The target was biphenyl 2,3-dioxygenase from Planctomycetota.

Target sequence: MSDFLAAAKVADVPEGGKLCLEVDDRFVVIVHLDGQYYCVDDVCTHDGGPLGDGELDEGCLVCPRHGAKFDVRTGEAAEMPATEPTARHEVKVEGDEILVKLADD

Starting antibody Fv, numbered sequentially along each chain: VH: QVQLVQSGAEVKKPGASVKVSCKASGYTFTSNFMHWVRQAPGQGLEWMGEIGPDDGFTNYNEKFKSRVTMTRDTSTSTVYMELSSLRSEDTAVYYCARLSSKFRVDLWGQGTTVTVSS VL: DIQMTQSPSSLSASVGDRVTITCRASQGISFSLAWYQQKPGKAPKLLIYSASKLQTGVPSRFSGSGSGTDFTFTISSLQPEDIATYYCQQLGVISDTFGQGTKLEIK

This is the structural model for those sequences.
């Protein structure tokens, strides 16, 4: 079982912001949306490309390569051309730190 | 052996078309997007577009979009790039290249020289 | 489309020198940048992916750094076999643009 790992500072991810980072050899993106923190893989399931540089659009990350959308709350693919979810990770805040528990692959 | 083997050199007249093949072996063909990149003599590398061999999804560089078609044949593990309405400026070496895990373009074909003589 | 500005366009250095090549992207691409070596008459060879990750089988004298818009490629101690043209490529935004290349010569 994976454990919660220190990933980022709260100050680094303001409301409406996001942060792409590597946690335990895995590229992820942390999103601060509506007062909550979410974390998904920085991976578009269409071609394996980066997801986290995409714009946030109504709670979805829009893949900058081909425009697939992924709901940051669940990791589910919300718009073609991707059809498979990207991984969603558990997030908690302790003090000024954001911790991430990586999902099993 | 993991490799991409391309079809042989082509000489064409302006206005003709060329279709270059790229046969993959040694890996699961449908698992990886294939890119096409060209290089004119003495020039840099130019991305032409890509094809997802599983679903046939294509995306083309806007510069070539009206003249390029990329296809695949999953039964032979082969992708094709066809460029129409050839001009002398299309004289180049054309490469196929595999996009693999960790988002790497790590495997390249040997290149196909296309010469367009006016 | 995104523009990739690679500098310098050419350079000469001596065996043993540290060599630095830069790429600047016209917009942020996070870590999605690769570096290639190309020798005359050959296909490009991947050296660095994800800005800083060394491809398997590539000597450790090659390295990359940077994120966002500014990226650096370094050869820590130039060897005679490093004569080549080097390219960066962004993979964060279609159309997967290459830099214009840096021709490296040895004095």
């Amino acid at each position: 079982m994976s454990d919660f790992l220190a990933a980022a500072k709260v100050a680094d991810v303001p409301e409406g912001g996001k942060l792409c980072l590597e946690v335990d050899d895995r590229f992820v993106v942390i999103v601060h949306l509506d007062g909550q923190y979410y974390c998904v893989d920085d991976v578009c399931t269409h071609d394996g490309g980066p997801l986290g540089d995409g714009e946030l659009d109504e709670g979805c990350l829009v893949c900058p390569r081909h425009g697939a959308k992924f709901d940051v709350r669940t990791g589910e693919a919300a718009e073609m051309p991707a059809t498979e979810p990207t991984a969603r990770h558990e997030v908690k805040v302790e003090g000024d730190e954001i911790l991430v528990k990586l999902a099993d692959d | 052996q993991v490799q991409l083997v391309q079809s042989g050199a082509e000489v064409k007249k302006p206005g003709a078309s060329v279709k270059v093949s790229c046969k993959a072996s040694g890996y699961t063909f449908t698992s990886n997007f294939m890119h096409w990149v060209r290089q004119a003599p003495g020039q840099g590398l130019e991305w032409m577009g890509e094809i997802g061999p599983d679903d046939g999804f294509t995306n083309y560089n806007e510069k070539f979009k009206s003249r390029v078609t990329m296809t695949r044949d999953t039964s032979t593990s082969t992708v094709y790039m066809e460029l129409s309405s050839l001009r002398s400026e299309d004289t180049a070496v054309y490469y196929c290249a595999r996009l693999s895990s960790k988002f790497r373009v790590d495997l390249w074909g040997q290149g196909t020289t296309v010469t367009v003589s006016s | 489309d995104i523009q990739m500005t690679q500098s310098p366009s050419s350079l000469s250095a001596s065996v043993g020198d540290r060599v630095t090549i830069t790429c600047r992207a016209s917009q942020g691409i996070s870590f999605s940048l690769a570096w290639y070596q190309q020798k005359p008459g050959k296909a490009p060879k991947l050296l660095i992916y994800s800005a800083s990750k060394l491809q398997t089988g590539v000597p450790s004298r090659f390295s990359g750094s940077g994120s966002g818009t500014d990226f650096t490629f370094t050869i820590s101690s130039l060897q005679p076999e490093d004569i080549a043209t080097y390219y960066c490529q962004q993979l964060g935004v279609i159309s997967d643009t290459f830099g214009q290349g840096t021709k490296l010569e040895i004095k």

Every structure here was predicted, and every binding outcome was inferred from those structures rather than measured.

The first design carried heavy-chain Phe103Asn in CDR-H3, and the modelled interaction got weaker. The phenylalanine had lain across the target's Gly48, Gly49, Pro50 and Arg65, whereas the asparagine could not be placed reliably. Glycines leave a loop's backbone exposed, offering a flat surface that probably suited a broad ring better than a small polar amide. The starting sequence remained the working design.

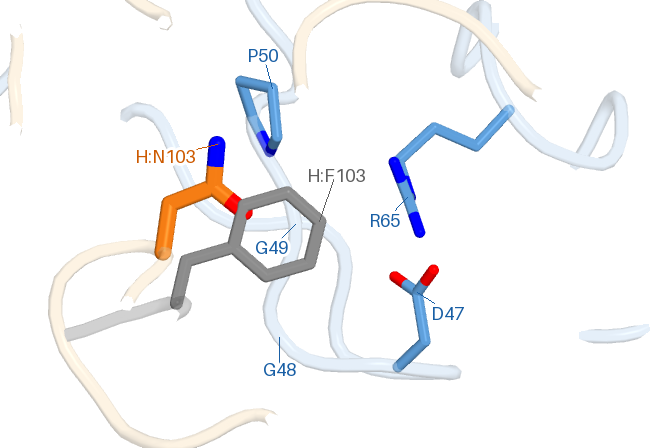
Heavy-chain Phe103Asn, with the old side chain in gray, the new one in orange, and target Asp47, Gly48, Gly49, Pro50 and Arg65 in blue. Dashes in these pictures mark polar contacts in a single prediction; only those that persist from model to model count as bonds in the text.

Light-chain Ile94Val, in CDR-L3, left the modelled interaction about the same. Isoleucine had rested against target Arg65, while the shorter valine only grazed that residue and neighboring Pro64. Close packing here seemed to contribute little, and the substitution was not kept.

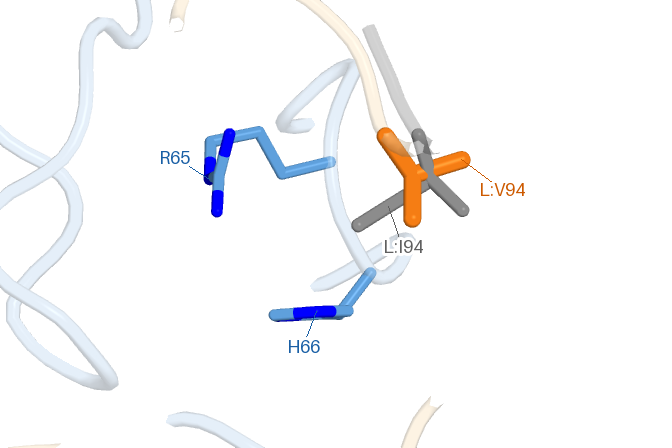
Light-chain Ile94Val beside target Arg65 and His66.

With light-chain Gly28Asp in CDR-L1, the modelled interaction was essentially unchanged. The glycine had been just within reach of target Asp53, and the aspartate put a negative charge near that acidic side chain. Solvent may have screened the repulsion at this edge of the interface. The working design kept its glycine.

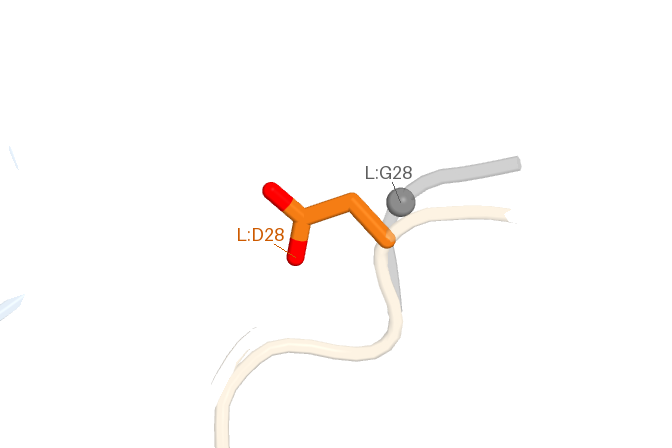
Light-chain Gly28Asp, with no target residue near enough to be drawn.

Pairing light-chain Ser32Leu in CDR-L1 with light-chain Leu91Asp in CDR-L3 weakened the modelled interaction. Ser32 had brushed target Pro50, and Leu91 had made a backbone hydrogen bond to target Arg65. Neither replacement had a well-defined position in the model. Crowding by the new leucine or partial burial of the aspartate could have been responsible, but their effects could not be separated. Both were dropped.

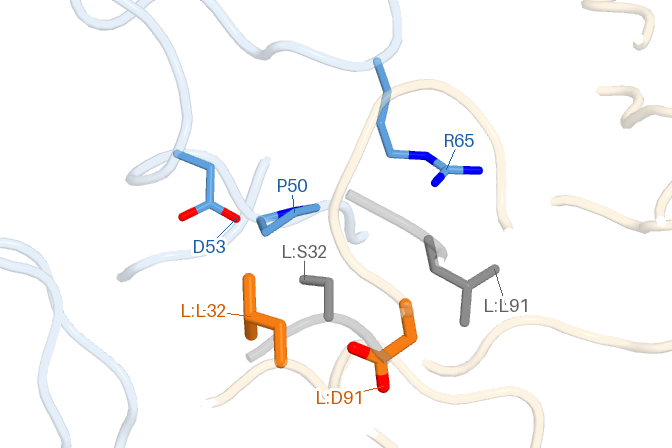
Light-chain Ser32Leu and Leu91Asp with target Pro50, Asp53 and Arg65.

Light-chain Ser30Thr, in CDR-L1, made the modelled interaction stronger. Serine had formed a backbone hydrogen bond to target Asp53; threonine both hydrogen-bonded to that aspartate and nestled against it. Threonine keeps the hydroxyl and adds a methyl group, which may have improved the fit or restricted the side chain to a useful orientation. This became the working design.

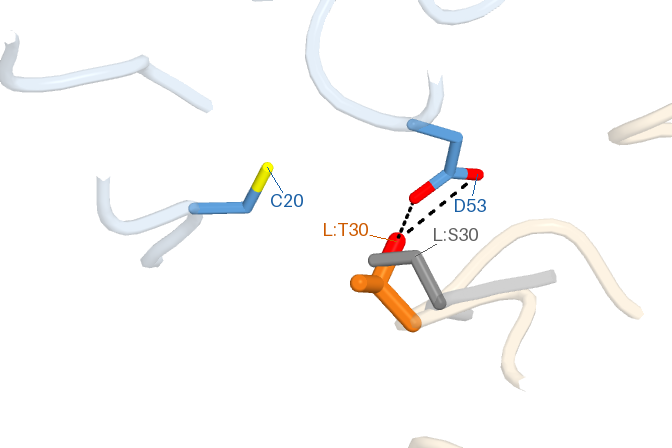
Light-chain Ser30Thr near target Cys20 and Asp53.

The next design combined light-chain Leu91Arg and Ile94Leu in CDR-L3, with no appreciable change in the modelled interaction. Arg91 kept the backbone hydrogen bond to target Arg65 and added a bond to the backbone of target Asp47, but it also brought the two arginines' positive charges close together. Leu94 only skimmed target Pro64, Arg65 and His66, where isoleucine had sat firmly against Arg65.

The heavy chain's contacts shifted too. Its Leu99 met target Asp47, its Phe103 exchanged target Gly49 and Pro50 for Val43 and Thr45, and its Asp55 lost a hydrogen bond to target His46. Gains and losses may have cancelled, and neither substitution was carried forward.

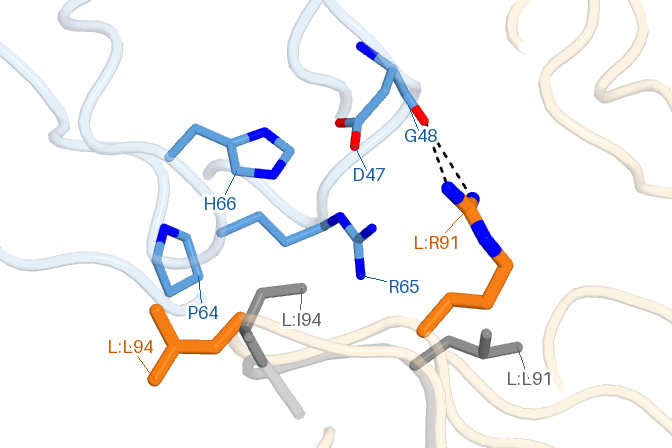
Light-chain Leu91Arg and Ile94Leu among target Asp47, Gly48, Pro64, Arg65 and His66.

Light-chain Ile94Phe neither strengthened nor weakened the modelled interaction noticeably. The ring leaned on target Arg65, as the isoleucine had. This CDR-L3 position apparently had room for a larger hydrophobic group but offered it no additional partner, so isoleucine stayed.

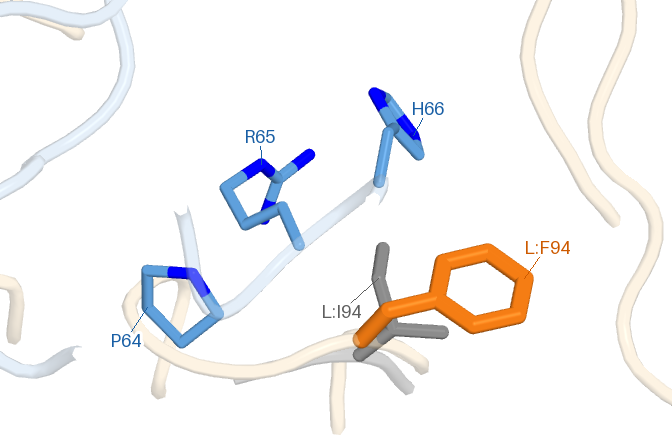
Light-chain Ile94Phe alongside target Pro64, Arg65 and His66.

When heavy-chain Asn59Phe was introduced in CDR-H2, the modelled interaction grew stronger. Both side chains lay against target His66, so the partner was the same, but a larger nonpolar surface probably covered the histidine ring better than the amide had. Light-chain Thr30 also picked up a backbone hydrogen bond to target Asp53. The phenylalanine joined that threonine in the working design.

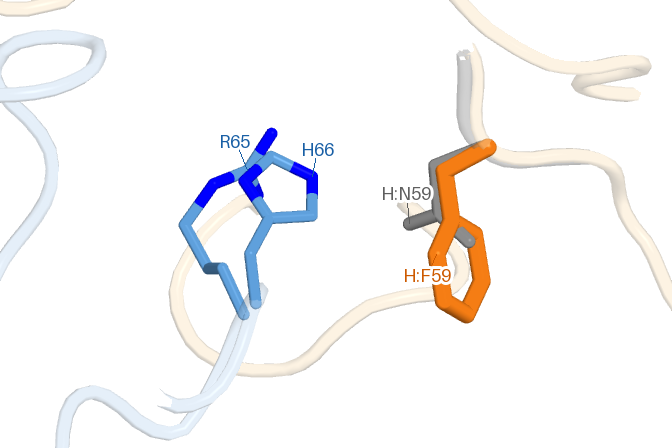
Heavy-chain Asn59Phe next to target Arg65 and His66.

Heavy-chain Gly52Glu in CDR-H2 and light-chain Gly92Leu in CDR-L3 came together, and the modelled interaction became much stronger. Heavy-chain Gly52 had made no lasting contact, whereas the glutamate reached target His46 and hydrogen-bonded to it. Light-chain Gly92 had only glancing contact with target Pro50, Asp53, Pro64 and Arg65, whereas the leucine fitted against both prolines and Asp53.

A carboxylate is a good acceptor for a histidine NH, and proline rings offer leucine a nonpolar surface, so either substitution could have helped, and the gain belonged to the pair. It came even though heavy-chain Phe57 lost contact with target Pro81, and light-chain Thr30 gave up both a contact with target Cys20 and its backbone bond to target Asp53. Both substitutions were kept.

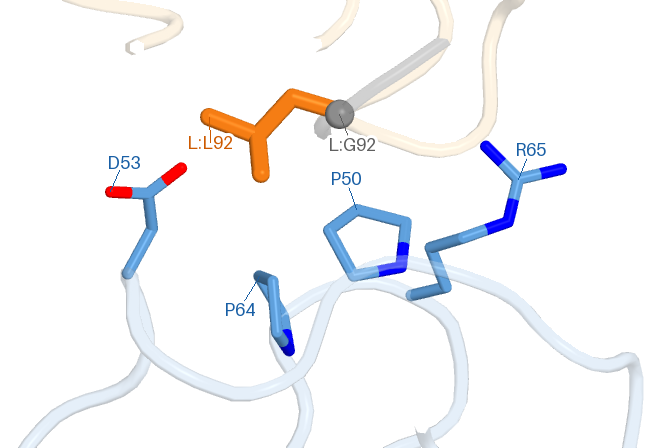
Light-chain Gly92Leu with target Pro50, Asp53, Pro64 and Arg65.

Light-chain Leu91Tyr, in CDR-L3, made the modelled interaction much weaker. The tyrosine preserved the backbone hydrogen bond to target Arg65 and added contact with target Pro50, so the contacts did not explain the loss. A rigid ring may have been harder to accommodate than leucine or a flexible arginine, particularly beside the new light-chain Leu92. The working design retained Leu91.

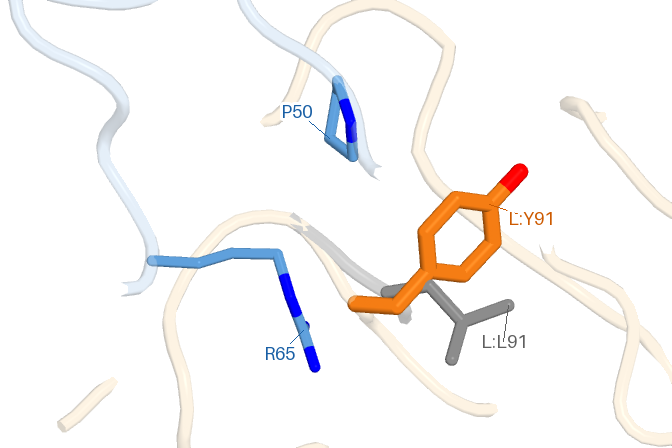
Light-chain Leu91Tyr near target Pro50 and Arg65.

After heavy-chain Lys102His in CDR-H3, the modelled interaction was weaker. Neither residue made a persistent contact with the target, leaving no direct explanation. The lysine might have supplied long-range attraction to this acidic protein or influenced the shape of its own loop, and it stayed in place.

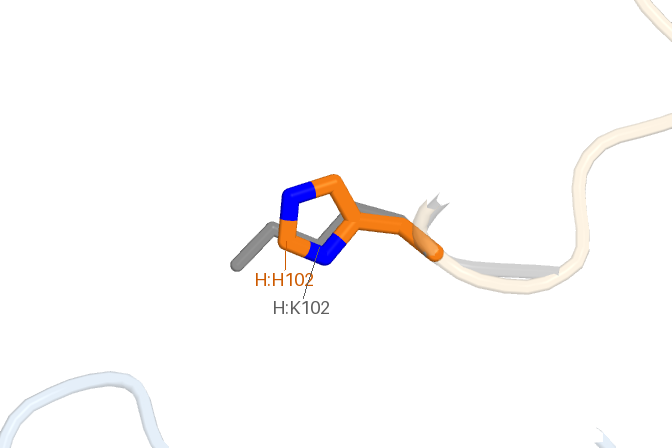
Heavy-chain Lys102His, with no target residue close enough to appear.

Light-chain Ile94Lys weakened the modelled interaction. In the working design, this CDR-L3 isoleucine now rested on target Arg65 and His66, while the lysine made only marginal contact with Arg65. Valine had loosened the packing earlier without a penalty, so the likelier cause was a positive charge placed beside the target's arginine, although the surrounding design had also changed since then. The lysine was discarded.

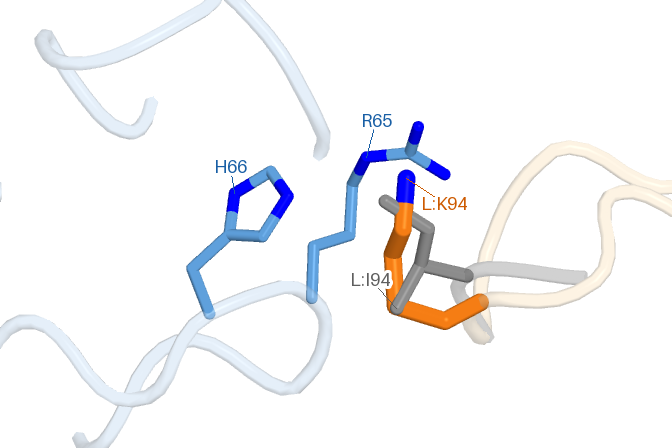
Light-chain Ile94Lys beside target Arg65 and His66.

Light-chain Thr30Ser restored the original CDR-L1 residue, and the modelled interaction got weaker. Both residues hydrogen-bonded to target Asp53 in this setting, so the presence of that bond could not account for the difference. The result agreed with the earlier comparison at this position and suggested a subtler benefit from the methyl group, perhaps in holding the hydroxyl steady. Threonine was retained.

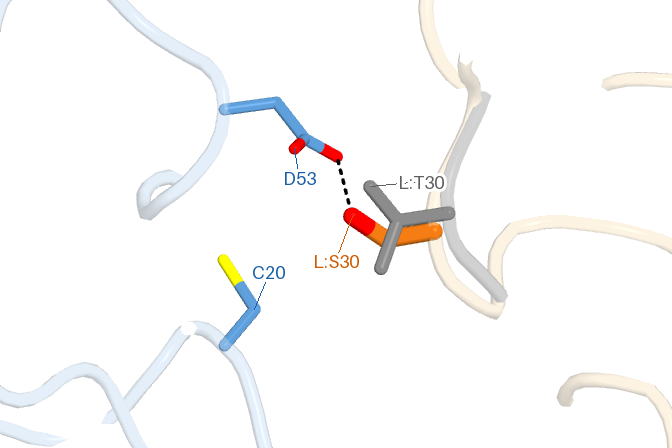
Light-chain Thr30Ser with target Cys20 and Asp53.

Heavy-chain Glu52Ser, in CDR-H2, gave a weaker modelled interaction. The glutamate's hydrogen bond to target His46 disappeared, and the serine, presumably too short to span the gap, found no stable partner. This supported a contribution from the glutamate itself, without showing how much light-chain Leu92 had added when the two arrived together. Glutamate stayed in the working design.

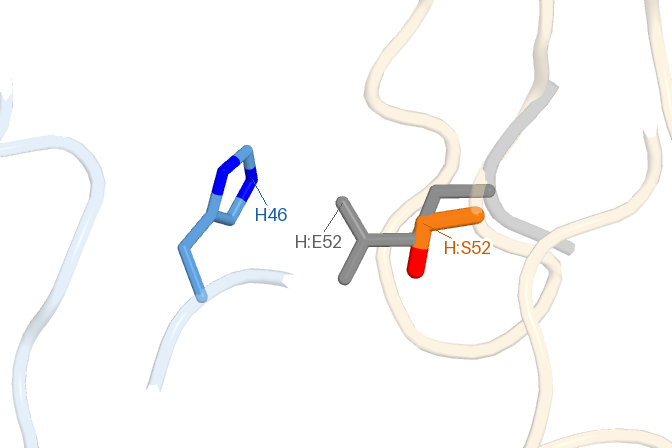
Heavy-chain Glu52Ser and target His46.

With heavy-chain Lys102His and Phe103Gly combined in CDR-H3, the modelled interaction weakened sharply. Unlike the lysine, His102 engaged the target, touching its Val43 and forming a backbone-to-backbone hydrogen bond with its Gly48. Heavy-chain Phe33 also gained contact with target His66. However, Phe103 had covered target Asp47 through Pro50 as well as Arg65, and the glycine scarcely reached target Gly48.

Losing the ring probably outweighed the new contacts, in keeping with the earlier asparagine result. Still, the histidine had been unfavorable by itself and may have shared the blame. Neither substitution was adopted.

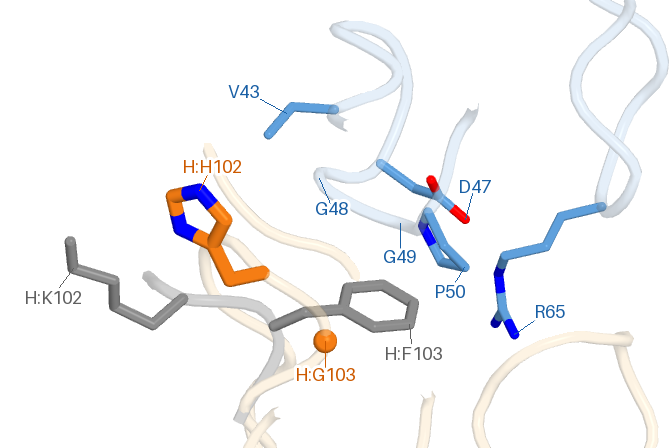
Heavy-chain Lys102His and Phe103Gly with target Val43, Asp47, Gly48, Gly49, Pro50 and Arg65.

Heavy-chain Phe59Met, in CDR-H2, left the modelled interaction about as strong as before. Methionine settled against target His66 as phenylalanine had. Since phenylalanine had improved on asparagine and methionine roughly matched it, the position seemed to need a sizeable nonpolar side chain, though not necessarily an aromatic one. The working design kept phenylalanine.

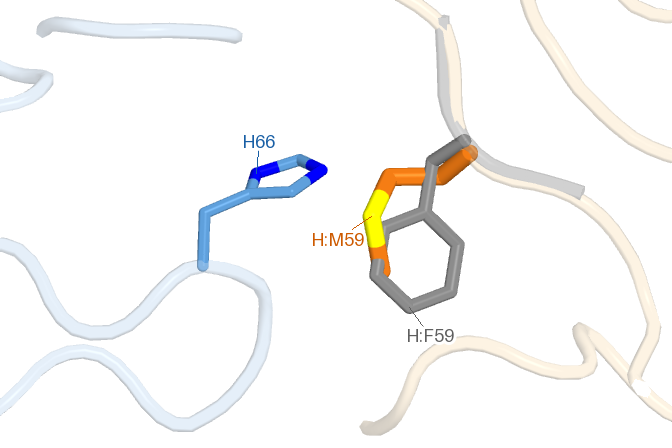
Heavy-chain Phe59Met next to target His66.

The best design overall therefore carried heavy-chain Gly52Glu and Asn59Phe with light-chain Ser30Thr and Gly92Leu. Its modelled interaction was much stronger than that of the starting antibody, and its interface was predicted with confidence.

Final design: VH: QVQLVQSGAEVKKPGASVKVSCKASGYTFTSNFMHWVRQAPGQGLEWMGEIEPDDGFTFYNEKFKSRVTMTRDTSTSTVYMELSSLRSEDTAVYYCARLSSKFRVDLWGQGTTVTVSS VL: DIQMTQSPSSLSASVGDRVTITCRASQGITFSLAWYQQKPGKAPKLLIYSASKLQTGVPSRFSGSGSGTDFTFTISSLQPEDIATYYCQQLLVISDTFGQGTKLEIK

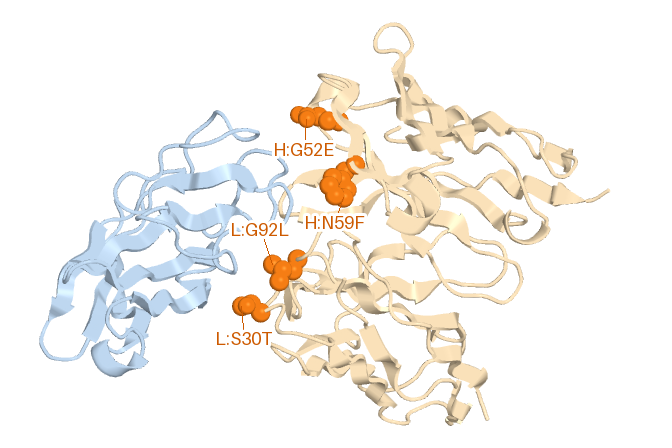
The whole final complex, with the target in pale blue, the antibody in pale orange and the side chains that differ from the start as orange spheres.

Taken together, the predictions favored a binder that covered the target's His46 to Pro50 and Pro64 to His66 loops with nonpolar side chains and supplied polar partners around them. On the heavy chain, that meant the broad ring of Phe103 over the target's glycines, phenylalanine or methionine at 59 against target His66, and a glutamate at 52 long enough to reach target His46. On the light chain, they favored threonine at 30 beside target Asp53 and leucine at 92 against the target's prolines, although that leucine was never tested alone.

Other contacts persisted from start to finish without being varied. Heavy-chain Phe33 and Phe57 lay against target His46, and heavy-chain Glu50 and light-chain Asp96 formed salt bridges with target Arg65. On the nearby strands, light-chain Phe31 and Lys53 met target Phe27, with the lysine also pairing with target Glu22.

Light-chain position 94 tolerated hydrophobic residues of several sizes, but the predictions disfavored lysine there, next to target Arg65. They also argued against tyrosine at light-chain 91, the light-chain Leu32 and Asp91 combination, histidine in place of heavy-chain Lys102, and trading heavy-chain Phe103 for a small residue.